# Side-chain swaps in a minibinder for a Pseudomonas short-chain dehydrogenase

The target is a short-chain dehydrogenase from Pseudomonas, possibly a single domain of it.

Target sequence: MPLTGHDSTTPSLLIDTQVPLDVLHDAAVYRIRAVTQVMENLAFREGLQTDTIVLQDFALLCAIPLRDGCDLLDVISRRLQS

Starting binder sequence: NNSGISRAFLISRMIGALKELKDSLEKLIDFFREQAKNTKSSEKRAIYLGIVADFIDFYERFEKVEKLLEALQ

Predicted complex (target, then binder):
Amino acid sequence: MPLTGHDSTTPSLLIDTQVPLDVLHDAAVYRIRAVTQVMENLAFREGLQTDTIVLQDFALLCAIPLRDGCDLLDVISRRLQS
Amino acid sequence: NNSGISRAFLISRMIGALKELKDSLEKLIDFFREQAKNTKSSEKRAIYLGIVADFIDFYERFEKVEKLLEALQ
């Protein structure tokens, strides 16, 4: 299953939907937890008082792994509903 | 045969992890909402609200999976 990408016409990254559910789950959690841990250590502790361009770039860096994690969770959801 | 993890244990672990991550994501949403409220720059406000919209979508996707897993218990 294609990851949600910038280029919606030609996917470059695919999820293997046939791997065990714990592999999909661990991959999703790994990506999402990396983001939430960074944000808790920097944003909530006064770490992101910076200009707009740096903040926007940082938010994009967080959104990419969060989206990939959510796509992995969507594979889990589809397999649980089959 | 249980290859180290039973299905019931896996489902319970997945629900617990999703609840933890959902709580963390809610704090992120609240943080960016507050930044949008406090900025005087319309450009910055639009960026913060775009981030909030994206993170709310992620939160709802977490809830969908959490509810499906809870229905299997």

All structures and binding changes here are computed predictions, not laboratory measurements.

## 1. F32E

The binder's Phe32, in its first helix, rests against the target's Met39. What is the expected effect of F32E on binding?

Prediction: It is expected to diminish binding.

No reliable pose emerges. A charged carboxylate is probably a poor substitute for a ring beside nonpolar methionine. The starting binder remains the parent sequence, on which the next design is built.

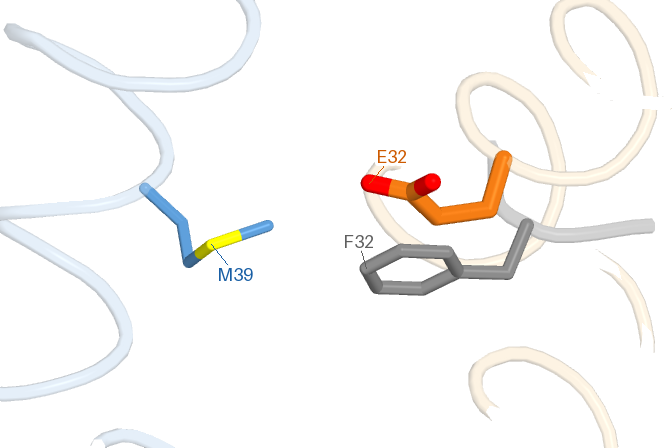
F32E beside target Met39, with the old side chain gray, the new one orange and target residues blue. Here and below, any dashes link polar atoms that lie close in one sampled model; the discussion ignores those that don't recur across predictions.

## 2. A17E

The binder's Ala17, also in the first helix, only grazes target His25, Val29 and Arg33. Does A17E make the association less stable?

Prediction: No, the modelled association becomes more stable.

The glutamate lies against target His25 and Val29 and hydrogen-bonds to the histidine, apparently spanning a gap that alanine leaves open. This design becomes the parent sequence.

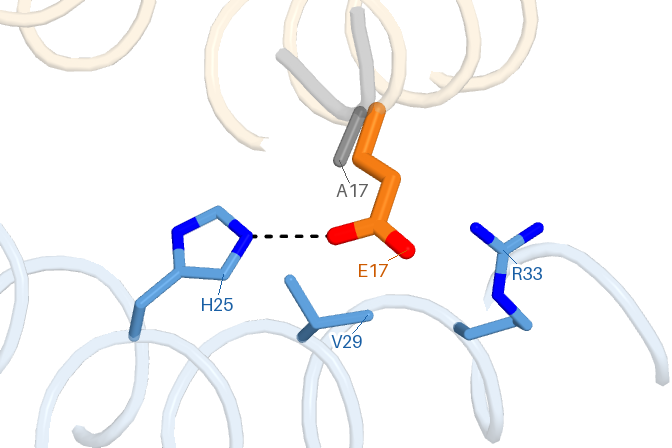
A17E with target His25, Val29 and Arg33.

## 3. R13K/R61F

Binder Arg13 forms a salt bridge with target Asp26. In the second helix, binder Arg61 touches target Cys70 and pairs with Asp71 and Asp74. Does binding rise after R13K/R61F?

Prediction: No, computed binding falls sharply.

The binder cannot be placed with confidence. Lysine keeps its positive charge whereas phenylalanine cannot form salt bridges, so R61F is the likelier cause, though neither swap is tested alone.

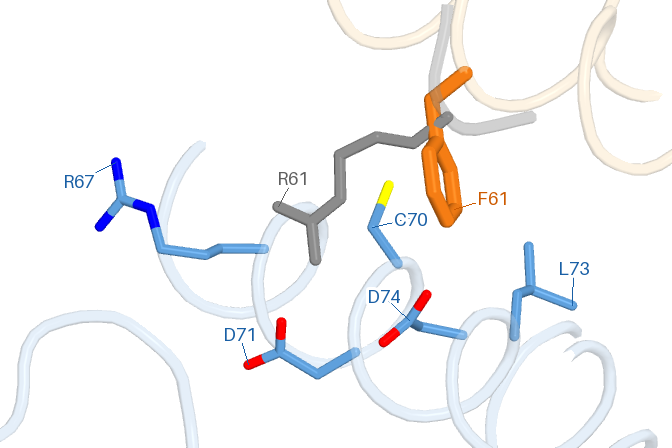
R61F among target Arg67, Cys70, Asp71, Leu73 and Asp74.

## 4. R7L/F32D

In the parent sequence, Arg7 has no lasting target contact, and Phe32 sits against target Ala59. Is R7L/F32D favorable or unfavorable for binding?

Prediction: Strongly unfavorable.

There is no trustworthy pose to inspect. The earlier F32E result suggests that an acid at binder position 32 is again to blame, although R7L may contribute.

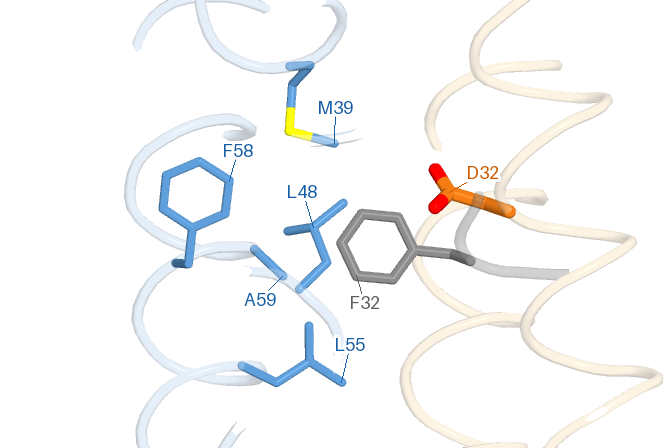
F32D with target Met39, Leu48, Leu55, Phe58 and Ala59.

## 5. F62V

Phe62, in the binder's second helix, contacts target Ile32, Cys70 and Leu73. How does F62V look for binding?

Prediction: Promising; modelled binding improves.

Valine reaches only target Leu73, but other contacts rearrange. Binder Leu18 moves from target Leu73 to His25, and binder Leu25 and Leu28 pick up target Thr36. Binder Phe31 and Phe55 lose target Met39 and Ala63, respectively. Less bulk may let the helices settle more comfortably. F62V joins A17E in the parent sequence.

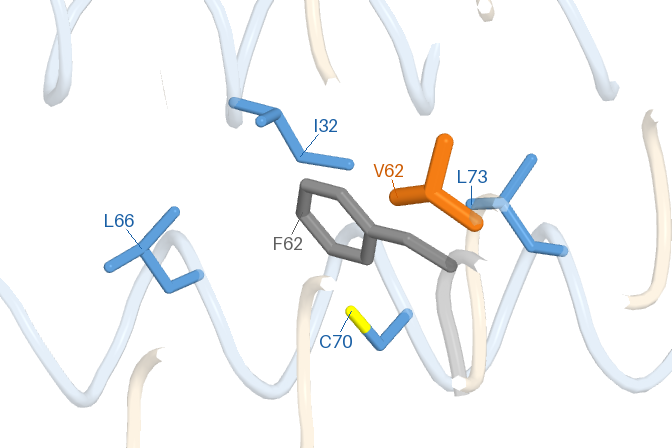
F62V with target Ile32, Leu66, Cys70 and Leu73.

## 6. S24E

Binder Ser24, in the first helix, touches target Thr36 and hydrogen-bonds to Glu40. What effect should we expect from S24E?

Prediction: Essentially no effect on binding is expected.

The glutamate hydrogen-bonds to target Thr36 but brings its negative charge near Glu40. Elsewhere, salt bridges to target Arg33 and Asp71 disappear. Gains and costs may cancel, and the swap is not kept.

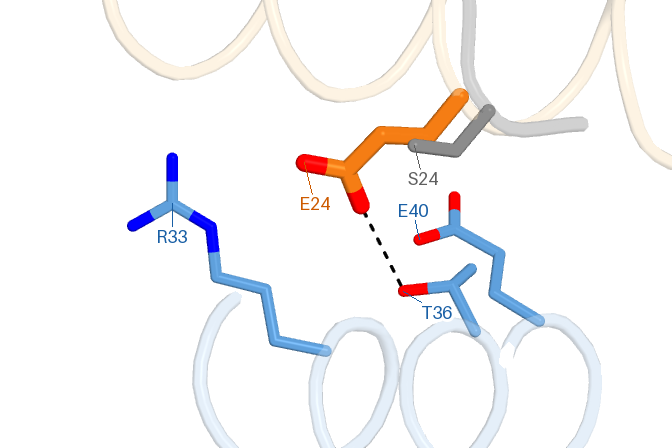
S24E near target Arg33, Thr36 and Glu40.

## 7. L21F

Binder Leu21, midway along the first helix, nestles against target Val29, Ile32 and Arg33. Does L21F destabilize the association?

Prediction: Yes, the computed association is less stable.

The ring meets the same residues, but binder Leu18 shifts back to target Leu73 and binder Leu25 loses target Thr36. The extra bulk seems to undo part of the rearrangement that accompanies F62V.

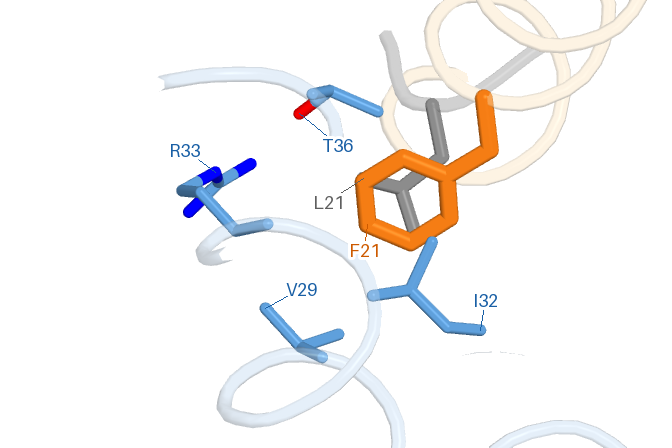
L21F against target Val29, Ile32, Arg33 and Thr36.

## 8. I51L/L68F

On the binder's second helix, Ile51 touches target Ala59, while Leu68 meets target Ser77, Leu80 and Gln81. Does binding rise with I51L/L68F?

Prediction: No, it is predicted to fall.

The new leucine still reaches target Ala59, and the phenylalanine keeps Leu80 and Gln81 but loses Ser77. Both swaps preserve hydrophobicity, which suggests a poorer shape at one site or both.

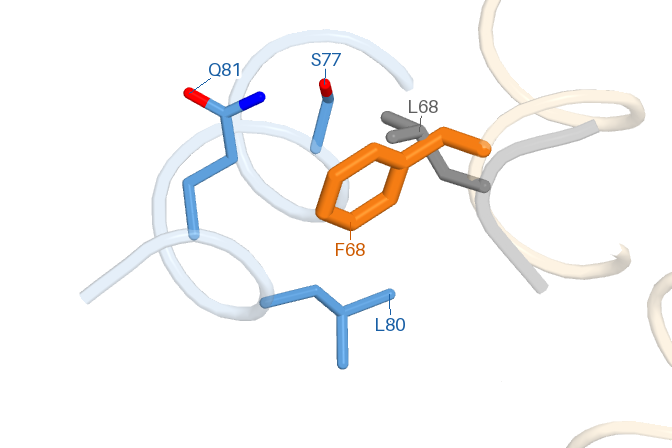
L68F beside target Ser77, Leu80 and Gln81.

## 9. L21Q/F55K

Binder Leu21 lies against target Val29, Ile32 and Arg33, and binder Phe55 against target Met39 and Leu66. Is L21Q/F55K favorable or unfavorable?

Prediction: Unfavorable for binding, by a wide margin.

No dependable arrangement of the complex is found. Burying an amide and a charge against largely nonpolar surfaces is probably costly, but the two effects cannot be separated.

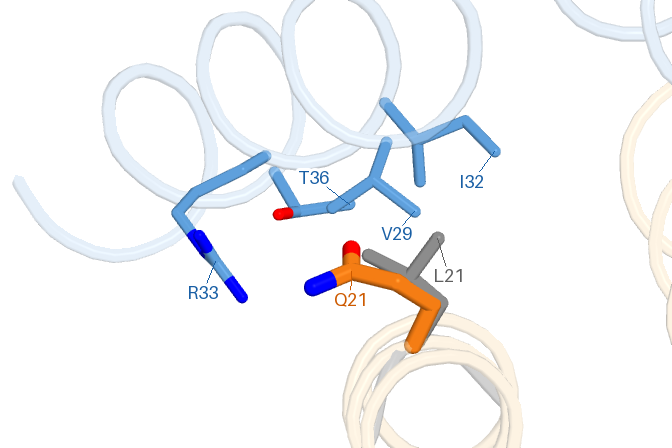
L21Q with target Val29, Ile32, Arg33 and Thr36.

## 10. E17L

In the parent sequence, Glu17 hydrogen-bonds to target His25 and forms a salt bridge with Arg33, while sitting near the like-charged Asp26. How does E17L look?

Prediction: Poor; modelled binding deteriorates.

Leucine settles against target Val29, Ile32 and Arg33, and the pose shifts. Binder Arg7 now reaches target Leu80, while binder Met14 and Leu18 leave target His25. The glutamate's polar contacts may help hold the helix in place, and it stays.

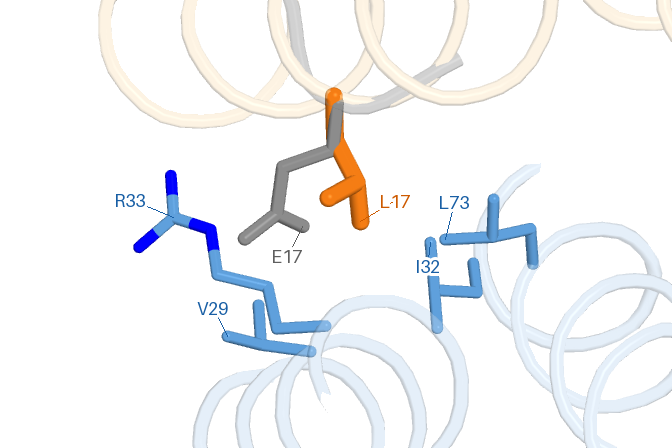
E17L with target Val29, Ile32, Arg33 and Leu73, the old binder overlaid on the new pose.

## 11. L72P

Binder Leu72, at the end of the second helix, just brushes target Leu80. What is the expected effect of L72P?

Prediction: Binding is expected to stay much the same.

Proline makes no persistent target contact. It usually disrupts helices, but so near the chain's end there is probably little to disrupt. The parent sequence is unchanged.

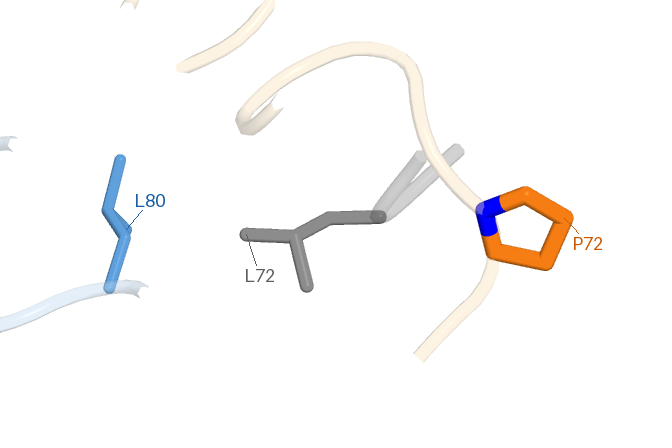
L72P near target Leu80.

## 12. L72F

Consider binder Leu72 again, with its glancing contact to target Leu80. Does L72F make the association less stable?

Prediction: No, computed stability is about the same.

The ring does rest on target Leu80, yet packing at this edge of the interface appears to add little. Leucine stays.

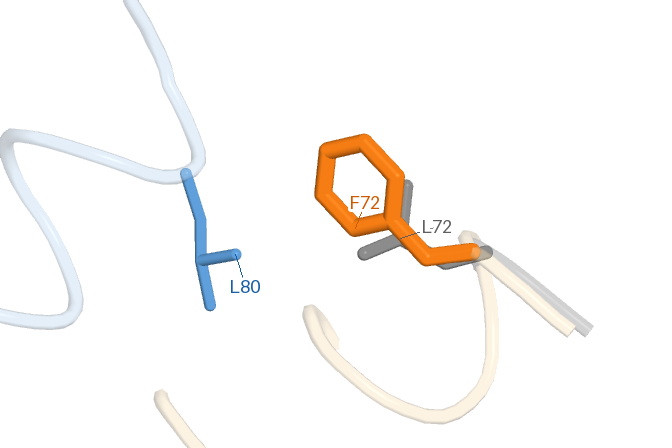
L72F near target Leu80.

## 13. F31M

Phe31, in the binder's first helix, leans on target Ala43. Does binding rise after F31M?

Prediction: No, predicted binding drops steeply.

Methionine also touches target Ala43, so the contacts do not explain the loss. A rigid, flat ring may fit here in a way a flexible chain cannot.

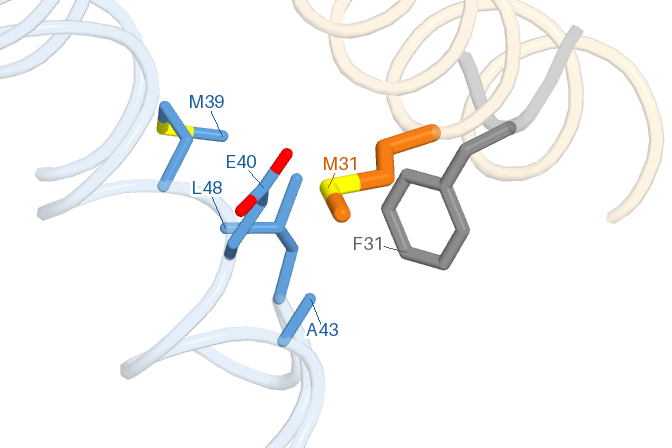
F31M with target Met39, Glu40, Ala43 and Leu48.

## 14. F55L/F58V

In the binder's second helix, Phe55 contacts target Met39 and Leu66. One turn along, binder Phe58 contacts target Leu66, Arg67 and Cys70. Is F55L/F58V favorable or unfavorable for binding?

Prediction: Strongly favorable.

Leucine keeps target Met39, while valine keeps Leu66 and Cys70 and gains Ile32. Binder Arg61 adds packing against target Leu73 and Asp74, although binder Glu17 loses its salt bridge. Smaller side chains plausibly let this helix sit closer. The credit belongs to the pair, and both swaps enter the parent sequence.

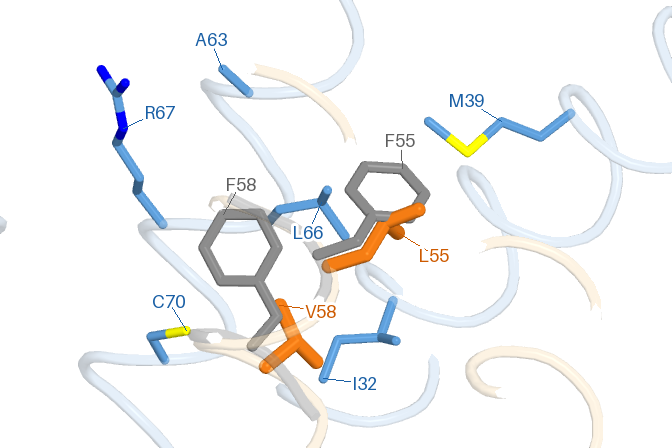
F55L/F58V with target Ile32, Met39, Ala63, Leu66, Arg67 and Cys70.

## 15. L69E

Binder Leu69, late in the second helix, touches target Leu80. How does L69E look for binding?

Prediction: Unremarkable, with modelled binding about the same.

Glutamate only skims target His25, Ile76 and Leu80. At this margin its charge can presumably remain in water. The swap is not carried forward.

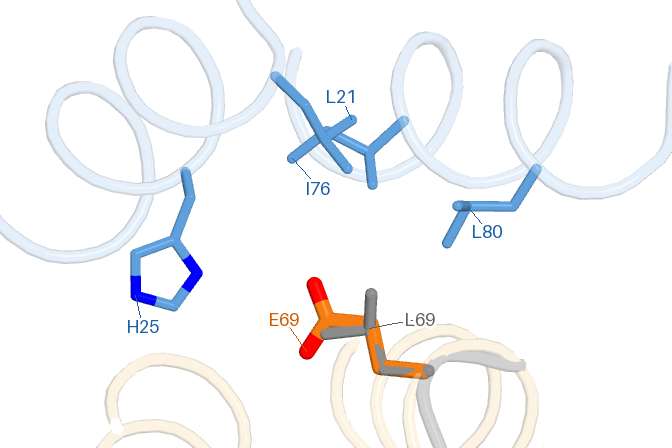
L69E with target Leu21, His25, Ile76 and Leu80.

## 16. L55I/L72I

Binder Leu55 rests on target Met39, and binder Leu72 hardly reaches target Leu80. What effect do we expect from L55I/L72I?

Prediction: No appreciable change in binding is expected.

Each isoleucine reproduces the old contact, suggesting that both sites tolerate different branching. The parent sequence stands.

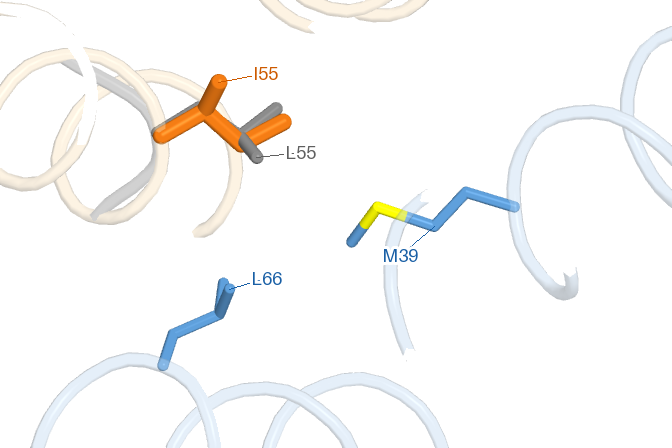
L55I beside target Met39 and Leu66.

## What this target wants from a binder

The best is design 14, carrying A17E/F55L/F58V/F62V. It is predicted to bind far better than the start, with a confidently modelled interface.

Final binder sequence: NNSGISRAFLISRMIGELKELKDSLEKLIDFFREQAKNTKSSEKRAIYLGIVADLIDVYERVEKVEKLLEALQ

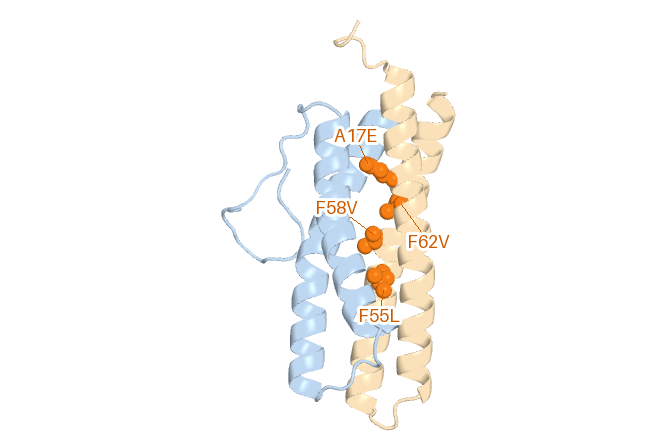
The whole final complex, with the target pale blue, the binder pale orange and the side chains changed by A17E/F55L/F58V/F62V as orange spheres.

On the binder's first helix, the predictions favor leucine at 21 against target Val29, Ile32 and Arg33, and phenylalanines at 31 and 32 against target Met39, Ala43, Phe44 and Leu48. At binder position 17, glutamate, hydrogen-bonded to target His25, outperforms alanine and leucine. In the final model, binder Arg13 and Glu20 add salt bridges to target Asp26 and Arg33, respectively.

On the second helix, they favor modest aliphatic side chains over rings: valine at 62, and leucine at 55 together with valine at 58. Binder Arg61, paired with target Asp74, appears worth keeping, as do binder Ile51 and Leu68, though that evidence comes from double swaps. Binder positions 69 and 72 tolerate every replacement tried.

The predictions argue against acids at binder position 32, methionine at 31, phenylalanine at 21, and polar side chains at 21 and 55 together. Overall, they favor a hydrophobic face sized site by site, bordered by complementary polar groups.